Scientist: What is the starting design, and how does it sit on its target?

Colleague: It is a nanobody with no reliably placed pose on the target, an ABM domain-containing protein from an unclassified Synechococcus. Every structure and binding outcome here is predicted by computer, not measured.

Scientist: The target sequence is: MQASSLNEQQILVIASMKIKFAEQERSDFYRVTNTLIQKTIMIENPIQYTCCENINDPTDFTWNETWPSKSALDKHFSSDHVQEWLRWVQPSLIEPIKAIFVETTKTTAL

The starting binder, numbered sequentially rather than by an antibody scheme, is: QVQLQESGGGLVQAGGSLRLSCAASGSTISGKSAGWYRQAPGKQREFVAISVLGLEMYAGSVKGRFTISRDNAKNTVYLQMNSLEPEDTAVYYCNVYKDDEDYWGQGTQVTVSA

Modelled complex:
Amino acid sequence: MQASSLNEQQILVIASMKIKFAEQERSDFYRVTNTLIQKTIMIENPIQYTCCENINDPTDFTWNETWPSKSALDKHFSSDHVQEWLRWVQPSLIEPIKAIFVETTKTTAL
Amino acid sequence: QVQLQESGGGLVQAGGSLRLSCAASGSTISGKSAGWYRQAPGKQREFVAISVLGLEMYAGSVKGRFTISRDNAKNTVYLQMNSLEPEDTAVYYCNVYKDDEDYWGQGTQVTVSA
Repeated sequence: MQASSLNEQQILVIASMKIKFAEQERSDFYRVTNTLIQKTIMIENPIQYTCCENINDPTDFTWNETWPSKSALDKHFSSDHVQEWLRWVQPSLIEPIKAIFVETTKTTAL
Repeated sequence: QVQLQESGGGLVQAGGSLRLSCAASGSTISGKSAGWYRQAPGKQREFVAISVLGLEMYAGSVKGRFTISRDNAKNTVYLQMNSLEPEDTAVYYCNVYKDDEDYWGQGTQVTVSA
């Protein structure tokens, strides 16, 4: 029998969303998405959880998230508030959301 | 499985009010998005109102006149419709999204006479 030890690893998520809005829908996107972000921060306490708009492309949004573990990220993905938001945003997506997930081994701040 | 039953439709004169109800059974709708859509004869179904993450949003044509609300204890979604206009005449459908599926009621007819 070989025992294995898994280091707790922070998980970085970089996700790209491209969204097409009817004119009046952009402010709704900001308001609802900010509510999602605030609920996530309050309930789940991620290390980082932001959504950024590309100043060169108003349809292009990038999520930058850092989670203390894979278990924390999995709970986030399965949460009611995330699933509710994903369902709501789906009709406005130009293409499927693209995401990469990076398991870190060491993090150093300067 | 979620079952949805709309009620409260009917005939009303312009300027009047109606309150639509959508009772859900089979599962709770607490924490799920819920909304109202409508379809007039010969037209595509259009968005009316939705409740997402505790926020309410409305189509421009009904904003200020219609109010979506919930009673989680009764597992029910409401649409209060005030200042009704003949253009509001349609079949109104309740929608709830749960477990990667959309659930729809059978619809309730609202007719607004001039």

What does the first step, G31M, I50V and N95D in the binder, do?

Colleague: It ranks worse. With one edit in each CDR loop, the binder still has no definite pose, so contacts cannot explain the decline. The starting design stays.

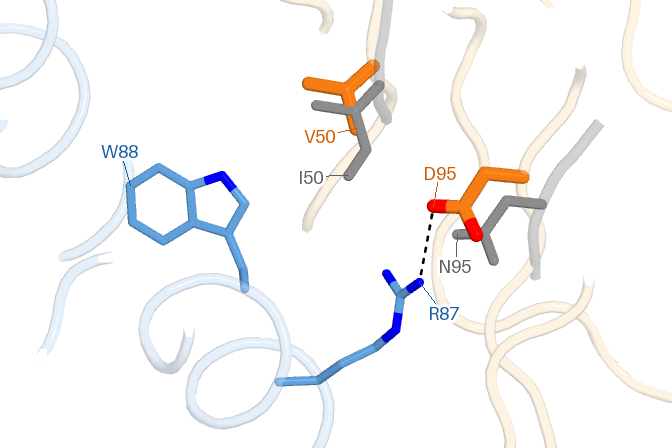
N95D and I50V are shown with target R87 and W88, with old side chains gray, new ones orange and target residues blue. Each close-up shows one of several predicted models, with close polar atoms joined by dashes; some don't hold up in repeat predictions, and the text doesn't count them.

Scientist: What about V52L, M57I and Y58Q in CDR2?

Colleague: They are predicted to boost binding greatly, making this the best design so far. A clear pose appears: L52 lies against target V32, E84 and W88, I57 against target D28 and V32, and Q58 grazes target D28. Branched hydrophobic side chains plausibly suit the greasy V32 and W88 surface, though no single edit can take the credit.

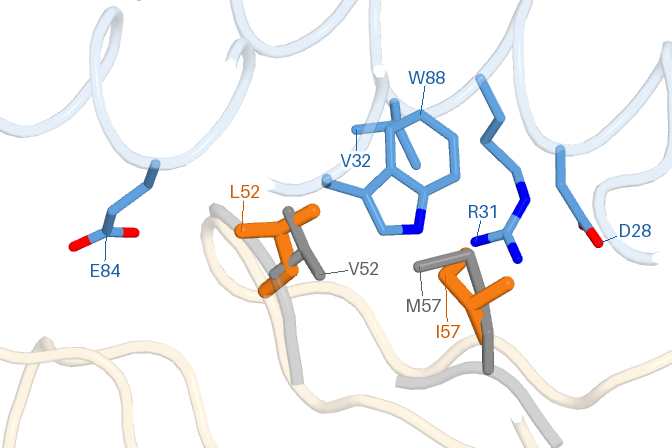
M57I and V52L are shown with target D28, R31, V32, E84 and W88.

Scientist: From there, Q58A and Y97G?

Colleague: The calculation disfavors them, so neither is kept. Position 58 remains peripheral. Y97 rests on target Q83, E84 and R87, whereas glycine only brushes R87. Binder K32 also loses its salt bridge to target D80. New contacts from binder S33, L53 and L55 apparently cannot compensate.

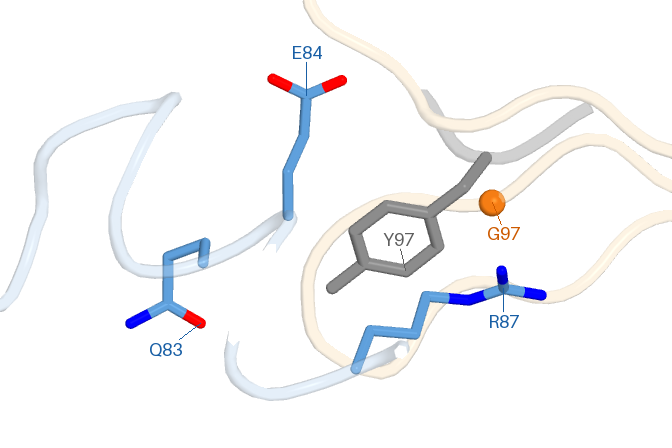
Y97G is shown with target Q83, E84 and R87.

Scientist: And E56S, N95R and Y97F?

Colleague: They are predicted to be strongly deleterious and are discarded. The pose becomes uncertain. Beforehand, the E56 backbone hydrogen-bonds to target R31, and N95 hydrogen-bonds to target R87. An arginine at 95 might repel R87, but the loss of Y97's hydroxyl or the change at 56 could also matter.

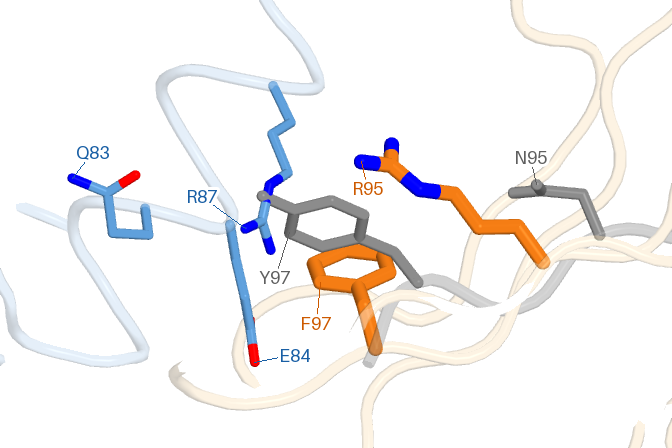
Y97F and N95R are shown with target Q83, E84 and R87.

Scientist: How do L55M and Q58K fare?

Colleague: They rank worse and are dropped. Methionine keeps leucine's contacts with target R31 and V32 and adds T35, while K58 only skims target D28. However, binder K63 loses its salt bridge to D28, which may outweigh the extra packing.

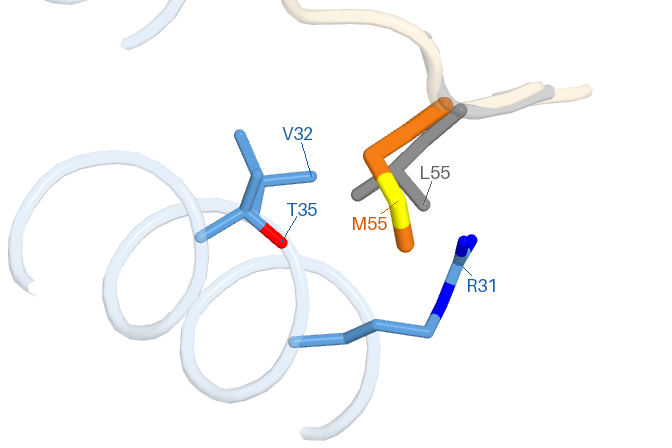
L55M is shown with target R31, V32 and T35.

Scientist: What happens with G31R and D102Q?

Colleague: The pair is predicted to diminish binding and is set aside. Like glycine, the binder's new arginine hardly reaches target E84. Neutral Q102 gives up the salt bridge D102 makes with target R87. Binder N95 also loses its hydrogen bond to R87, and Y97 its packing on target E84. That suggests the negative charge helps organize this patch.

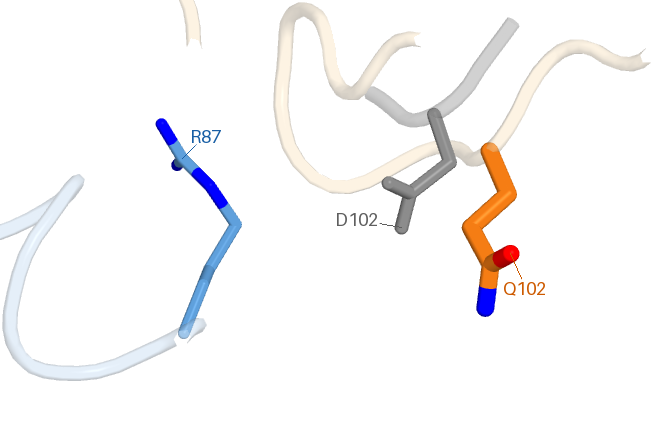
D102Q is shown with target R87.

Scientist: Suppose we make S33T and I50L?

Colleague: That is predicted to be about neutral, so the best design so far is unchanged. T33 hydrogen-bonds to target E84, which serine only grazes. L50 leans on target W88 as isoleucine does, and binder I57 now reaches that ring too. The contacts don't explain why these additions bring no gain.

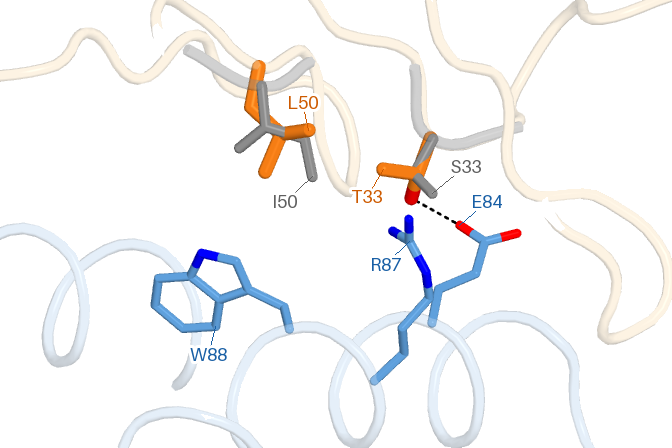
I50L and S33T are shown with target E84, R87 and W88.

Scientist: What about I57W, Q58Y and D100S?

Colleague: They rank far worse and are not retained. No dependable pose remains. Tryptophan may be too bulky where I57 fits against target D28 and V32. Q58 and D100 only skim target D28 and Q83, respectively, but their edits could contribute.

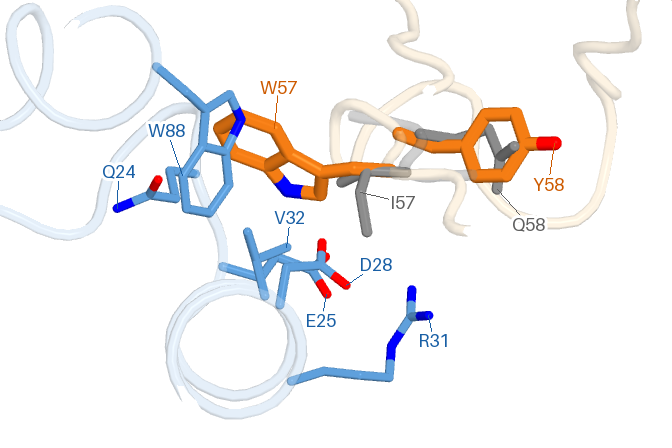
I57W and Q58Y are overlaid on the earlier pose, with target D28, R31, V32 and W88.

Scientist: And L53T with Y97H?

Colleague: The calculation strongly disfavors them, and both are dropped. Again the binder cannot be placed reliably. L53 nestles against target L36, K39 and H81, and Y97 covers target Q83, E84 and R87. Smaller, more polar replacements probably fill these sites less well.

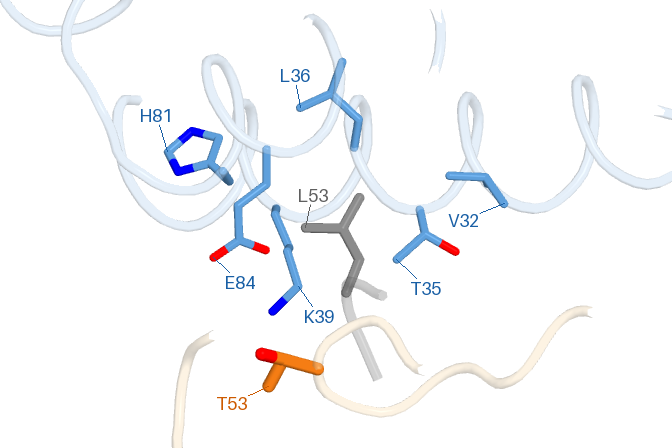
L53T is overlaid on the earlier pose, with target L36, K39 and H81.

Scientist: What do S33M and L52V give?

Colleague: They are predicted to stabilize the complex, and this becomes the best design so far. Where serine barely reaches target E84, the long, flexible methionine spans E84, R87 and W88. Valine, the original residue at 52, keeps leucine's contacts with target V32, E84 and W88. Binder L53 gains packing and a backbone hydrogen bond with E84, although N95 loses its bond to R87. Broader coverage from M33 is a likely contributor.

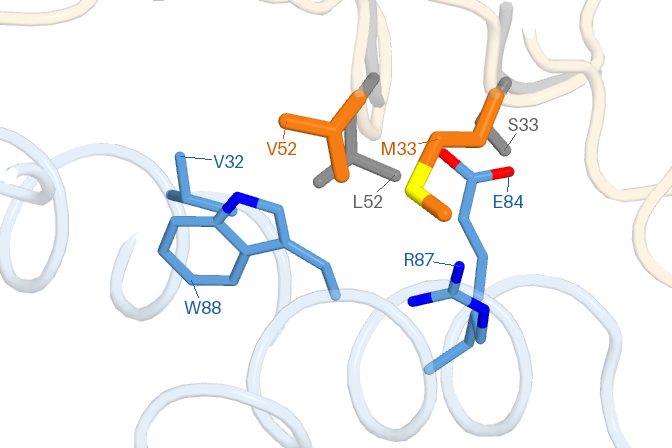
L52V and S33M are shown with target V32, E84, R87 and W88.

Scientist: Next, D100Y and D102T?

Colleague: These are predicted to be deleterious, so both aspartates stay. Y100 makes fuller contact with target Q83, but T102 trades the salt bridge with target R87 for a glancing touch. As with glutamine at 102, losing the charge is a plausible cost.

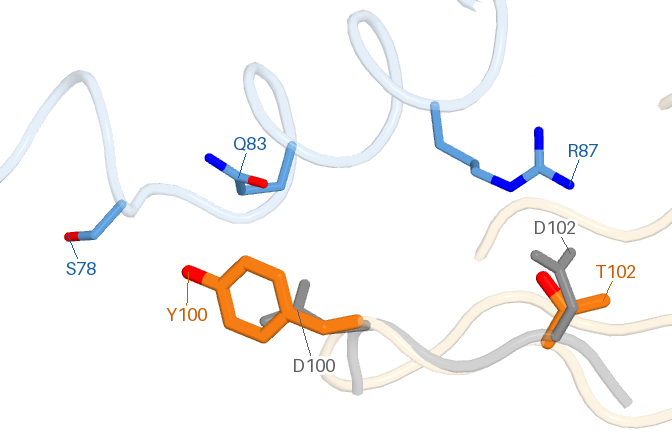
D100Y and D102T are shown with target Q83 and R87.

Scientist: How about V52M and Y97D?

Colleague: They are predicted to destabilize the complex severely and are discarded. The pose is no longer clear. Methionine may fit poorly where V52 meets target V32, E84 and W88. Aspartate removes the ring lying on target E84 and R87 and could repel E84. Every replacement of Y97 so far accompanies a decline, though always alongside other edits.

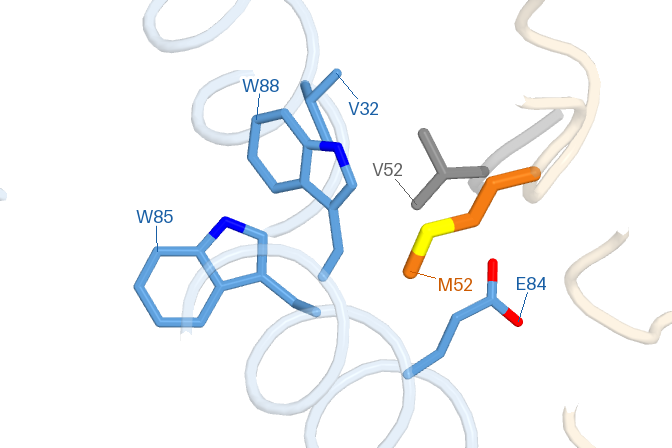
V52M is overlaid on the earlier pose, with target V32, E84, W85 and W88.

Scientist: And L55I with D100G?

Colleague: This step ranks better and becomes the best design so far. I55 keeps leucine's contact with target V32 but not R31, and G100 gives up a faint touch on target Q83. Elsewhere, binder I57 gains packing on target W88, and binder K63 on target E25. The edited sites themselves don't explain the gain, which may come from a subtle repositioning.

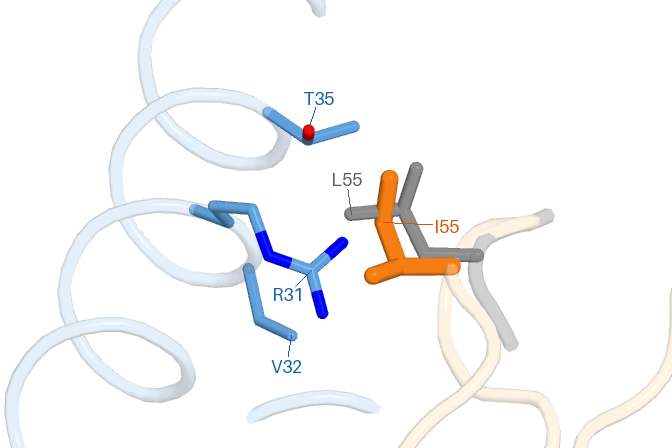
L55I is shown with target R31, V32 and T35.

Scientist: What follows from I50L and I55E?

Colleague: They are predicted to be beneficial, giving a new best design so far. Isoleucine at 55 rests only on target V32. Glutamate packs against V32 and T35, hydrogen-bonds to T35 and forms a salt bridge with target R31, matching a site that is both greasy and polar. L50 loosens contact with target W88, and binder V52 leaves target E84. In the framework, Y37 gains a hydrogen bond to target R87, and the G60 and S61 backbones bond to target E23. E55 looks the likelier contributor, since I50L was earlier part of a neutral step.

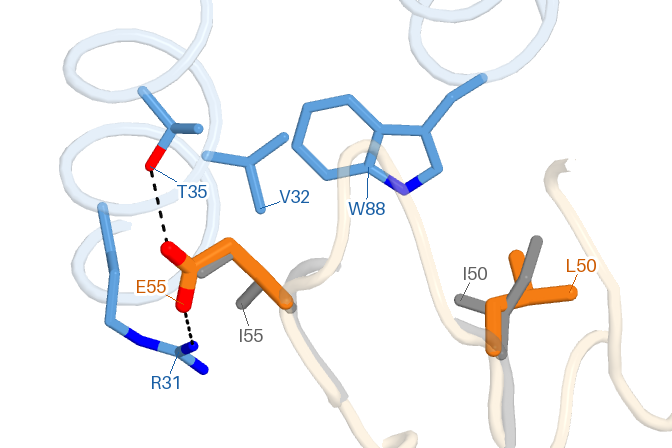
I55E and I50L are shown with target R31, V32, T35 and W88.

Scientist: What about V52L, E55L and I57M?

Colleague: Together they are predicted to diminish binding sharply, so none is kept. L52 adds contact with target E84. L55 touches target R31, V32 and T35 but can form neither glutamate's salt bridge nor its hydrogen bond. M57 exchanges target D28 and W88 for V32. Binder Y37 and L53 lose their hydrogen bonds, and binder F47 leaves target E23. The packing apparently cannot replace those interactions.

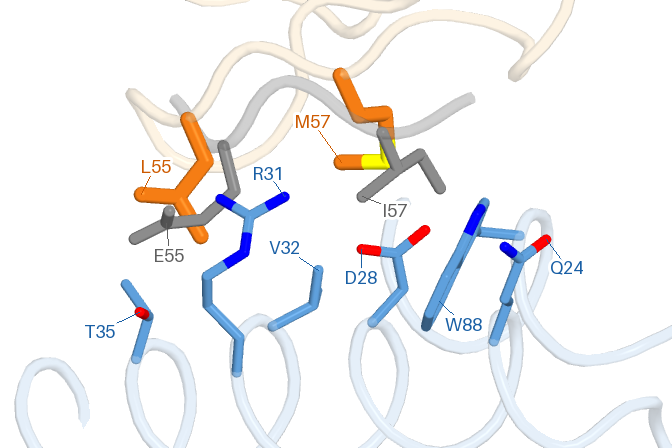
E55L and I57M are shown with target D28, R31, V32, T35 and W88.

Scientist: And L50Y with I57L?

Colleague: The calculation disfavors them, and they are dropped. Position 50 shifts its light touch from target W88 to R87, while L57 keeps target D28 and W88 and adds V32. Binder Y37 loses its bond to R87, and binder F47 and A59 lose their packing on target E23. The larger tyrosine may be displacing this framework face.

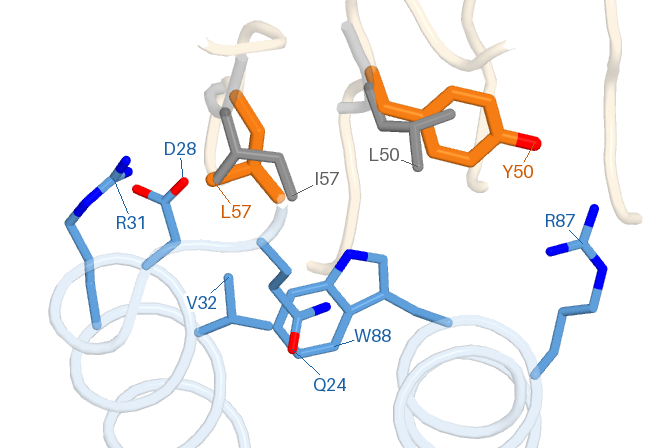
I57L and L50Y are shown with target D28, V32, R87 and W88.

Scientist: Which design is best overall?

Colleague: The one reached with I50L and I55E. It has a confidently predicted interface and ranks far better than the start, from which it differs by S33M, I50L, L55E, M57I, Y58Q and D100G.

Its sequence is: QVQLQESGGGLVQAGGSLRLSCAASGSTISGKMAGWYRQAPGKQREFVALSVLGEEIQAGSVKGRFTISRDNAKNTVYLQMNSLEPEDTAVYYCNVYKDGEDYWGQGTQVTVSA

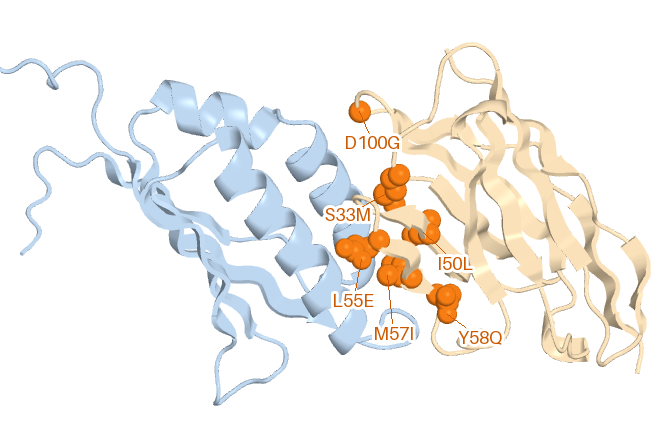
The whole final complex is shown with the target pale blue, the binder pale orange and side chains differing from the start as orange spheres.

Scientist: What does this target want from a binder?

Colleague: The predictions favor hydrophobic coverage of its helical face, edged with complementary charges. Binder V52 and I57 supply compact, branched side chains around target W88, and L53 fills the site by target L36 and H81. Binder M33 and Y97 lay a long chain and an aromatic ring over target E84 and R87.

Around these, acidic binder residues suit the target's arginines: E55 pairs with R31, and D102 with R87, which also hydrogen-bonds to binder Y37 and N95. Binder K32 pairs with target D80, and binder K63 with target E25 and D28, while the framework around G60 holds target E23.

Because the edits come in groups, the cautions are inferences. The predictions argue against replacing Y97, removing the charge from D102 or E55, making L53 small and polar, putting arginine at 95, or placing bulky aromatics at 50 or 57.